Reshaping a nanobody against a Rhizobium etli esterase

An aspartate in a surface loop was the most distinctive residue of this site on an SGNH family esterase domain-containing protein from Rhizobium etli. The starting nanobody gathered its CDR2 loop around that aspartate and laid CDR1 and CDR3 across neighbouring helices. All structures and outcomes here were predicted by computer, and none was measured in an experiment.

Target sequence: MLAGGNEAVGAGEMIAAYQQLIARARLSGLKTMLCTLLPFEGTNPEFPKGGYYTSAKERIRQQVNHYIRNDADADATMDFDALMRDPARPTRLKPDYDCGDHIHPNDAGYRAMAEAIDLSFLD

Starting binder: DVQLVESGGGSVQAGGSLRLSCAASGKIPRILFGGWFRQAPGKEREGVAAGYTGSRTTYYADSVKGRFTVSLDNAENTVYLQMNSLKPEDTALYYCAALIETYDSSGRLTPSKYWGQGTQVTVSS

Structure prediction before any mutation:
Amino acid sequence: MLAGGNEAVGAGEMIAAYQQLIARARLSGLKTMLCTLLPFEGTNPEFPKGGYYTSAKERIRQQVNHYIRNDADADATMDFDALMRDPARPTRLKPDYDCGDHIHPNDAGYRAMAEAIDLSFLD
Amino acid sequence: DVQLVESGGGSVQAGGSLRLSCAASGKIPRILFGGWFRQAPGKEREGVAAGYTGSRTTYYADSVKGRFTVSLDNAENTVYLQMNSLKPEDTALYYCAALIETYDSSGRLTPSKYWGQGTQVTVSS
């Protein structure tokens, strides 16, 4: 829930944090991998204001994922959003990968993520 | 019983182009993630390019950026590698690898990793 109504971490703040973490990792000789944010429509419908998922949070997710896919200066990028989303409802996890709460993967979903990492350039 | 079958390898002069194909045999819902690896004689296997179904997100080794393009065709369940401006140092055995959705005996999706047997690319100077 957005405490205080209009107070929320925006895409710009998240992107700045990613940039800072990447820069700090590079100065320390560490490699970075950024993962796109998973969809979460339908999660926690009991959350105030009609549920945890909002169009504003989706817009932030889309903006952050655009940065991760196209602009981040990370050593690698994993597109977990593309891997795990329902092609017919891309703001939702694919049902076959969803444990049932619309935010946490099930065993098959975690296996898909693990196997994609294993096939990536990072090993 | 899914298998990946590579094709399109062969010999070409430096500066030429080749297009590799990697088709999944059998009936599958889709390929989730697919890519290409290569191994030159006396060297370790290295990743070349990879991509995701339904996304423009792709990865390339620095040595092939701007020259190679990976793509996935969901309708044909095939992974492609377009290789342009080929150099002798691109000579290698090229392997396809993919994460493929299959169904287990219970009818559940069970994503699994598959490798092809490789196709030779030889670039002469």

Residues were numbered sequentially along each chain, not by an antibody scheme. Each mutant was built from the best design so far, the current lead, and compared with it.

Swapping tyrosine 52 to phenylalanine and lysine 113 to leucine was predicted to impair binding severely. The binder's Tyr52, in CDR2, had rested on target Met78 and Asp79, hydrogen bonding to the latter's backbone. Its Lys113, in CDR3, had formed salt bridges with target Glu115 and Asp118. Neither replacement could make such bonds, and no reliable complex emerged, though the blame could not be divided.

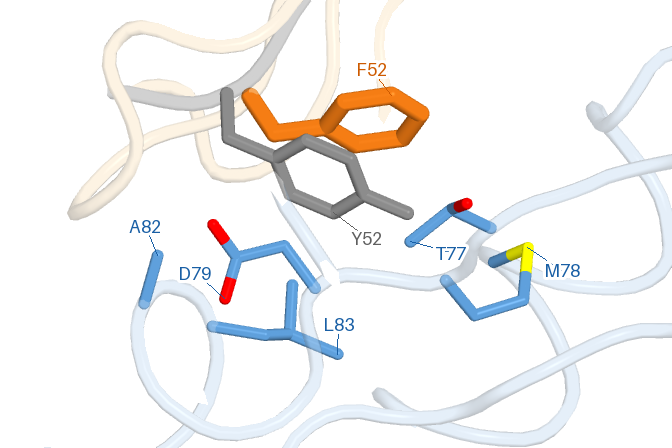
Tyrosine 52 to phenylalanine on the earlier pose near target Met78 and Asp79, with the old side chain gray, the new one orange and target residues blue. In every panel, a dashed line is a polar contact in that particular model; the text counts only contacts that most of the models share.

With leucine 99 to threonine, the binder was expected to bind far less avidly. This CDR3 leucine had covered Ala112, Glu115 and Ala116 on a target helix. The mutant found no convincing position, presumably because a shorter, more polar side chain suited that surface poorly.

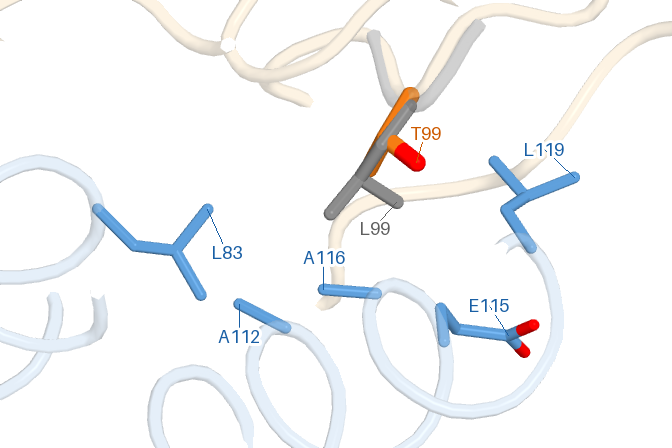
Leucine 99 to threonine on the earlier pose, near target Ala112, Glu115 and Ala116.

Carrying glycine 54 to lysine, the binder was predicted to bind much worse than the current lead. The backbone of this CDR2 glycine had hydrogen bonded to target Arg85. The mutant could not be placed reliably, and a side chain may have crowded the loop or changed its shape.

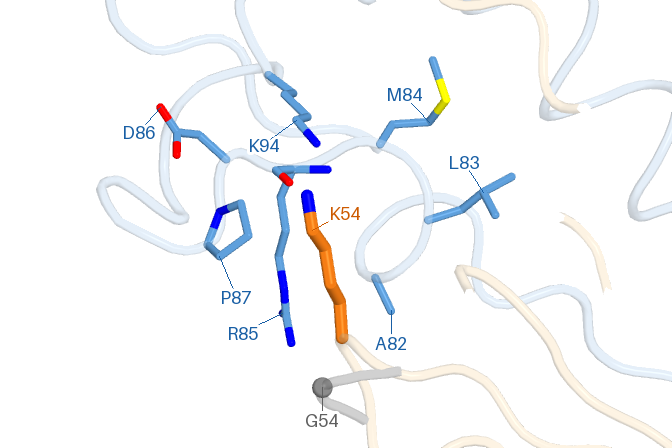
Glycine 54 to lysine on the earlier pose, near target Ala82 and Arg85.

Computed affinity after tyrosine 52 to arginine stood far below that of the current lead. A positive charge might have seemed a natural partner for target Asp79, but the tyrosine had bonded to that residue's backbone and lain against Met78. Arginine apparently could not replace the hydroxyl-tipped ring, and the binding geometry became uncertain.

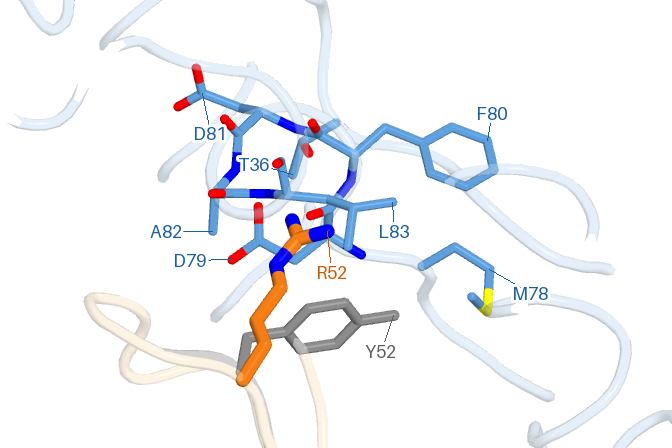
Tyrosine 52 to arginine on the earlier pose, near target Met78 and Asp79.

When the binder underwent phenylalanine 33 to leucine, threonine 53 to serine and serine 55 to phenylalanine, its complex was expected to form much less readily. Phe33, in CDR1, had leaned on target Leu119, while in CDR2 Thr53 had grazed target Ala82 and Ser55 had hydrogen bonded to Asp79. No dependable arrangement remained. Trading that small hydroxyl for a ring was one plausible cause.

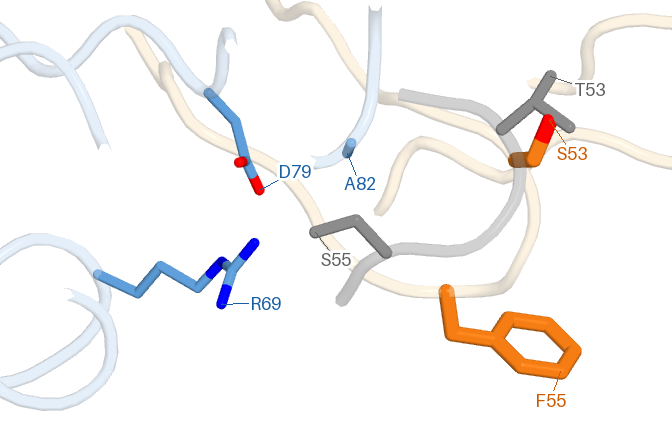
Serine 55 to phenylalanine and threonine 53 to serine on the earlier pose, near target Asp79 and Ala82.

Set against the current lead, the mutant with serine 55 to phenylalanine and leucine 109 to tyrosine bound far more weakly in the model. The binder again gave up its serine's bond to target Asp79, along with a CDR3 leucine that had touched target Asp96 and Tyr97. Its placement was doubtful, and suspicion fell on the recurring Phe55 without clearing Tyr109.

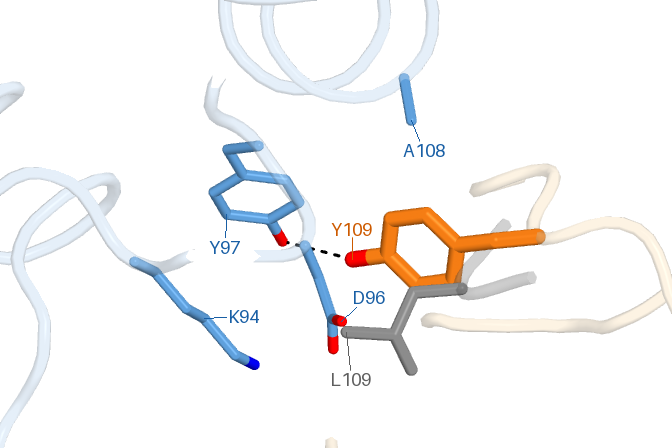
Leucine 109 to tyrosine near target Asp96 and Tyr97.

Swapping tyrosine 59 to leucine was predicted to improve binding. The CDR2 tyrosine had hydrogen bonded to the backbone of target Thr77 and lain against Thr77 and Phe121. Leucine lost the bond but nestled against target Ala76, Ser120 and Phe121, perhaps fitting that partly nonpolar patch better in this setting. The mutant became the current lead.

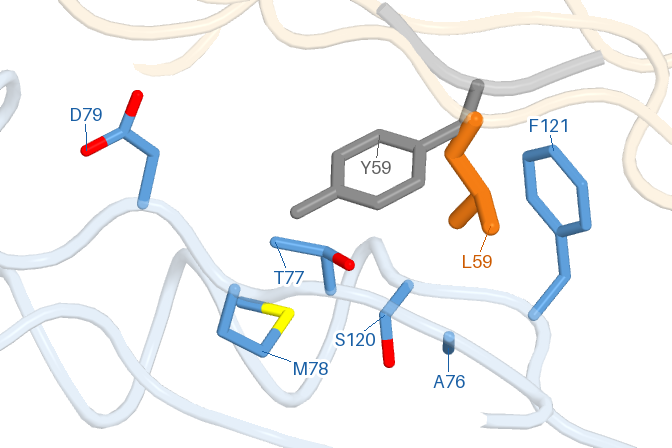
Tyrosine 59 to leucine near target Ala76, Thr77, Ser120 and Phe121.

With leucine 32 to lysine and threonine 53 to leucine, the binder was expected to bind less avidly. Its CDR1 residue 32 still met target Leu83, and residue 53 still only brushed target Ala82. Small contacts shifted elsewhere, with the binder's Leu99 leaving target Ala116. Placing a charge against a leucine may have been costly, but the contacts did not settle the cause.

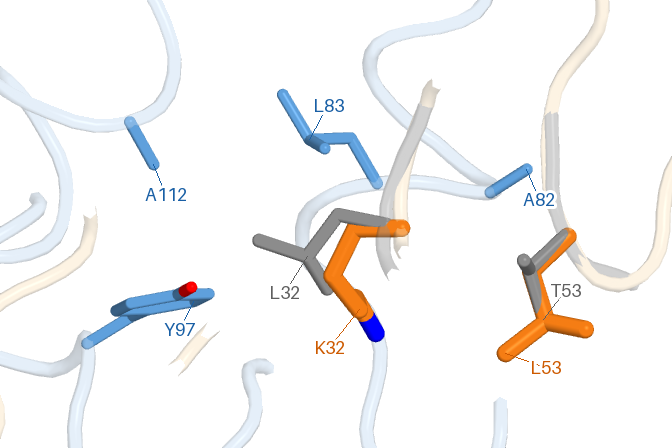
Leucine 32 to lysine and threonine 53 to leucine near target Ala82 and Leu83.

Carrying glycine 54 to threonine and serine 55 to alanine, the binder was modelled as binding much worse than the current lead. Its hydrogen bonds from these positions to target Arg85 and Asp79 both vanished. Threonine merely skimmed target Asp79 and Ala82, and alanine held no lasting contact, suggesting that this turn had lost its polar anchorage.

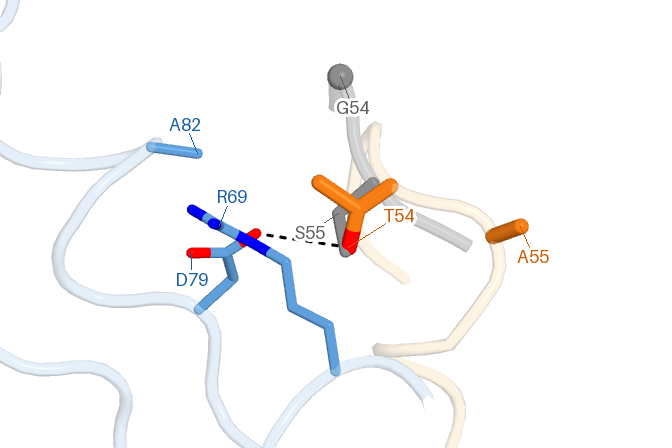
Serine 55 to alanine and glycine 54 to threonine near target Asp79 and Ala82, with the old binder overlaid on the new pose.

Predicted affinity after leucine 99 to asparagine and proline 111 to glycine fell far below that of the current lead. The CDR3 proline had sat against target Tyr97, Ala108 and Ala112, its backbone bonded to Arg111. Both swaps removed nonpolar surface facing the same target helix, and glycine may also have loosened the loop. No trustworthy complex resulted.

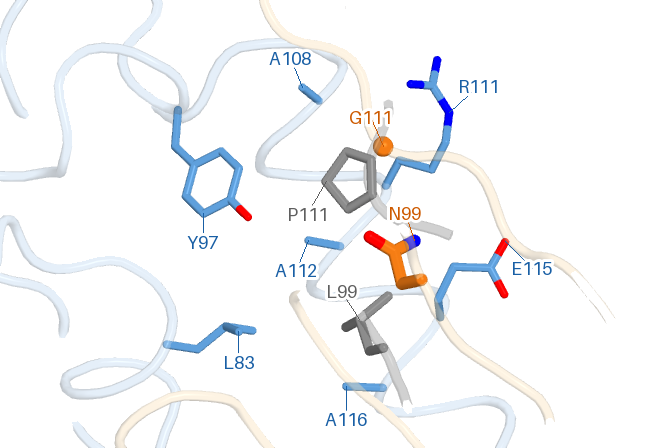
Proline 111 to glycine and leucine 99 to asparagine near target Tyr97, Ala112 and Ala116.

Once the binder underwent leucine 59 to phenylalanine and serine 112 to proline, its complex was predicted to form far less readily. The new ring spread over target Thr77, Met78, Ser120, Phe121 and Leu122, while the CDR3 proline, like the serine, scarcely reached target Arg111. However, the binder's Glu101 and Pro111 stopped pressing on target Tyr97, and its Leu99 left target Ala112. Either swap could have unseated CDR3.

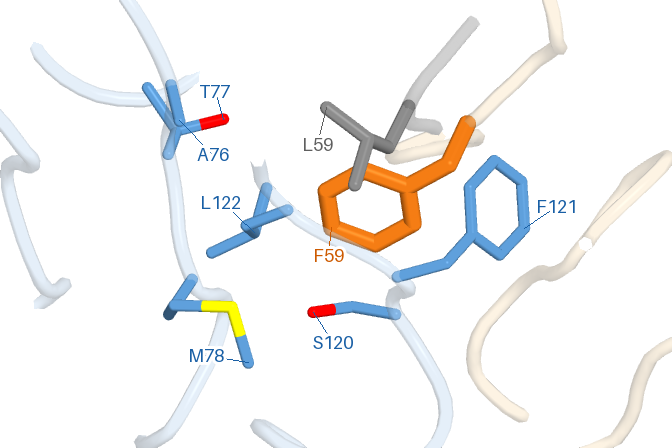
Leucine 59 to phenylalanine near target Thr77, Met78, Phe121 and Leu122.

Beside the current lead, the mutant with phenylalanine 33 to leucine and threonine 57 to aspartate was a much weaker binder by prediction. Leu33 kept target Leu119 and added Ala116. In CDR2, however, the threonine's hydrogen bond to target Asp79 gave way to a negative charge close to that same aspartate. Repulsion was the likeliest explanation, despite a new contact with target Arg69.

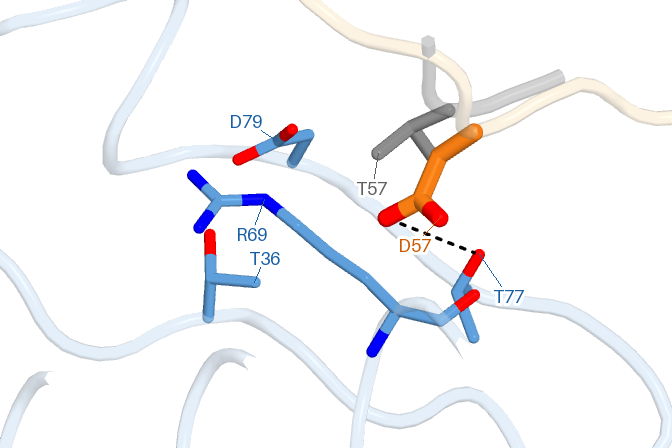
Threonine 57 to aspartate near target Arg69, Thr77 and Asp79.

Swapping proline 29 to valine and leucine 99 to isoleucine was computed to strengthen binding. Neither residue at CDR1 position 29 held the target steadily. Isoleucine kept target Glu115 and Ala116 and exchanged Ala112 for Leu119, which the binder's Ala97 now also touched, although its Lys113 lost the salt bridge to target Glu115. Better nonpolar cover of Leu119 may have helped, but valine could have acted indirectly. Both swaps entered the current lead.

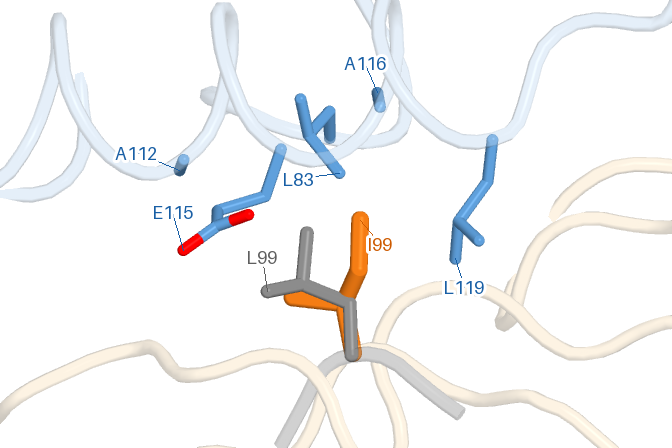
Leucine 99 to isoleucine near target Ala112, Glu115, Ala116 and Leu119.

With arginine 30 to glycine, tyrosine 52 to phenylalanine and proline 111 to valine, the binder was predicted to bind less avidly. Removing the CDR1 arginine relieved a like-charge approach to target Lys94. Yet Phe52 kept only the packing on target Met78 and Asp79, without the hydrogen bond, and Val111 held target Arg111 and Ala112 but released Tyr97 and Ala108. These losses seemingly outweighed any relief.

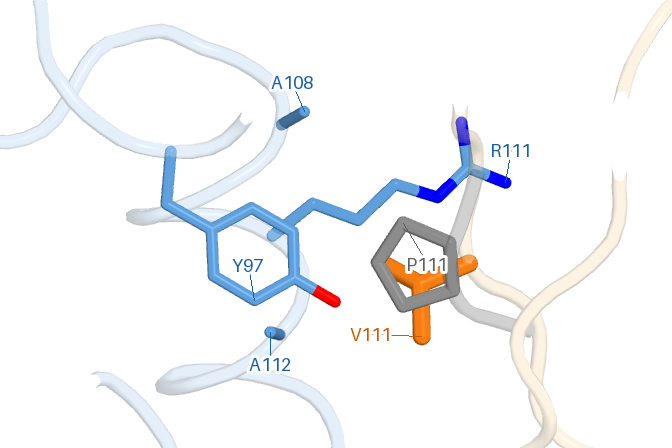
Proline 111 to valine near target Tyr97, Ala108, Arg111 and Ala112.

Carrying serine 55 to tryptophan, the binder was computed to bind far worse than the current lead. Tryptophan found no stable partner, and the serine's bond to target Asp79 disappeared, as did the bonds from the binder's Gly54 to target Arg85 and Thr57 to target Asp79. One bulky swap had apparently dislodged the whole turn.

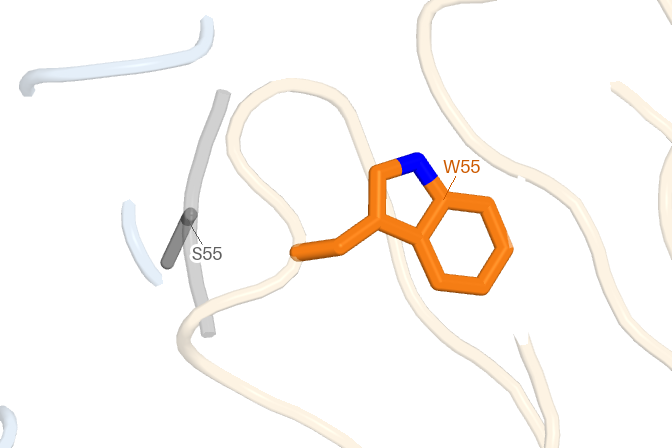
Serine 55 to tryptophan, with the old binder overlaid on the new pose and no target residue close enough to draw.

Expected affinity after leucine 59 to tyrosine stood far below that of the current lead. Leucine had by now been resting on target Thr77 and Phe121. The restored tyrosine touched only Phe121 and did not recover its original bond to the Thr77 backbone, so its bulk may have gone unrewarded.

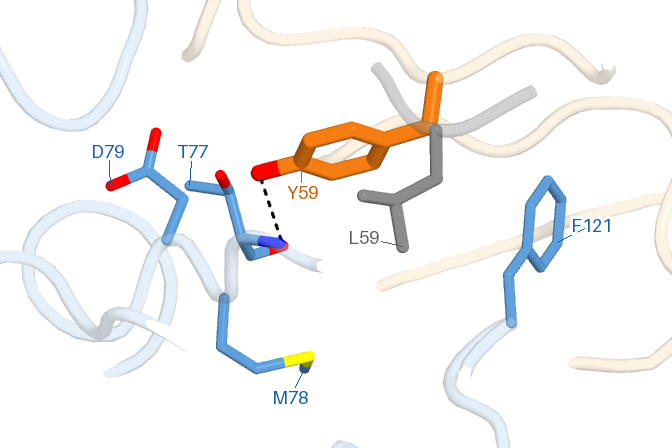
Leucine 59 to tyrosine near target Thr77 and Phe121.

When the binder underwent threonine 53 to serine, threonine 57 to isoleucine and leucine 59 to tyrosine, its complex was predicted to form more readily. Ser53 lost the faint touch on target Ala82, and Ile57 gave up a hydrogen bond to lie against target Arg69 and Asp79. This time Tyr59 bonded to the target's Thr77 backbone and reached Ser120, Phe121 and Leu122. Since tyrosine alone had fared badly, one or both companion swaps presumably helped seat it.

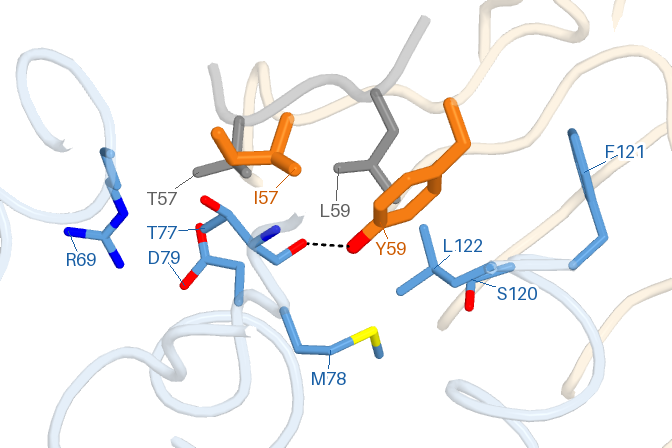
Leucine 59 to tyrosine and threonine 57 to isoleucine near target Arg69, Thr77, Asp79 and Phe121.

That mutant was the best design overall, with a confidently modelled interface and far better predicted binding than the start. It carried Val29, Ser53, Ile57 and Ile99, with position 59 back at tyrosine.

Final binder: DVQLVESGGGSVQAGGSLRLSCAASGKIVRILFGGWFRQAPGKEREGVAAGYSGSRITYYADSVKGRFTVSLDNAENTVYLQMNSLKPEDTALYYCAAIIETYDSSGRLTPSKYWGQGTQVTVSS

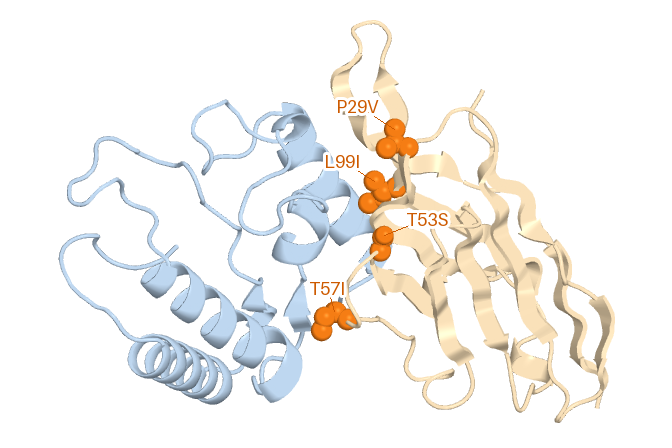
The whole final complex, with the target pale blue, the binder pale orange and side chains differing from the start as orange spheres.

Around target Asp79, the predictions favored a compact, hydrogen-bonding CDR2, with tyrosine at binder position 52, glycine at 54 and serine at 55. Position 57 accepted threonine or isoleucine. Position 59, facing target Phe121, suited leucine in one setting and tyrosine in another, where its hydroxyl could reach the Thr77 backbone.

On the target helix bearing Ala116 and Leu119, they favored nonpolar cover from the binder's Phe33 and an isoleucine or leucine at 99, with its Pro111 against target Tyr97. Salt bridges from the binder's Glu101, Arg108 and Lys113 to target Lys94, Asp96 and Asp118, respectively, accompanied this packing, though none was tested alone. The predictions disfavored bulk at binder positions 54 and 55, small polar residues at 99, loss of the tyrosine at 52 and a negative charge beside target Asp79.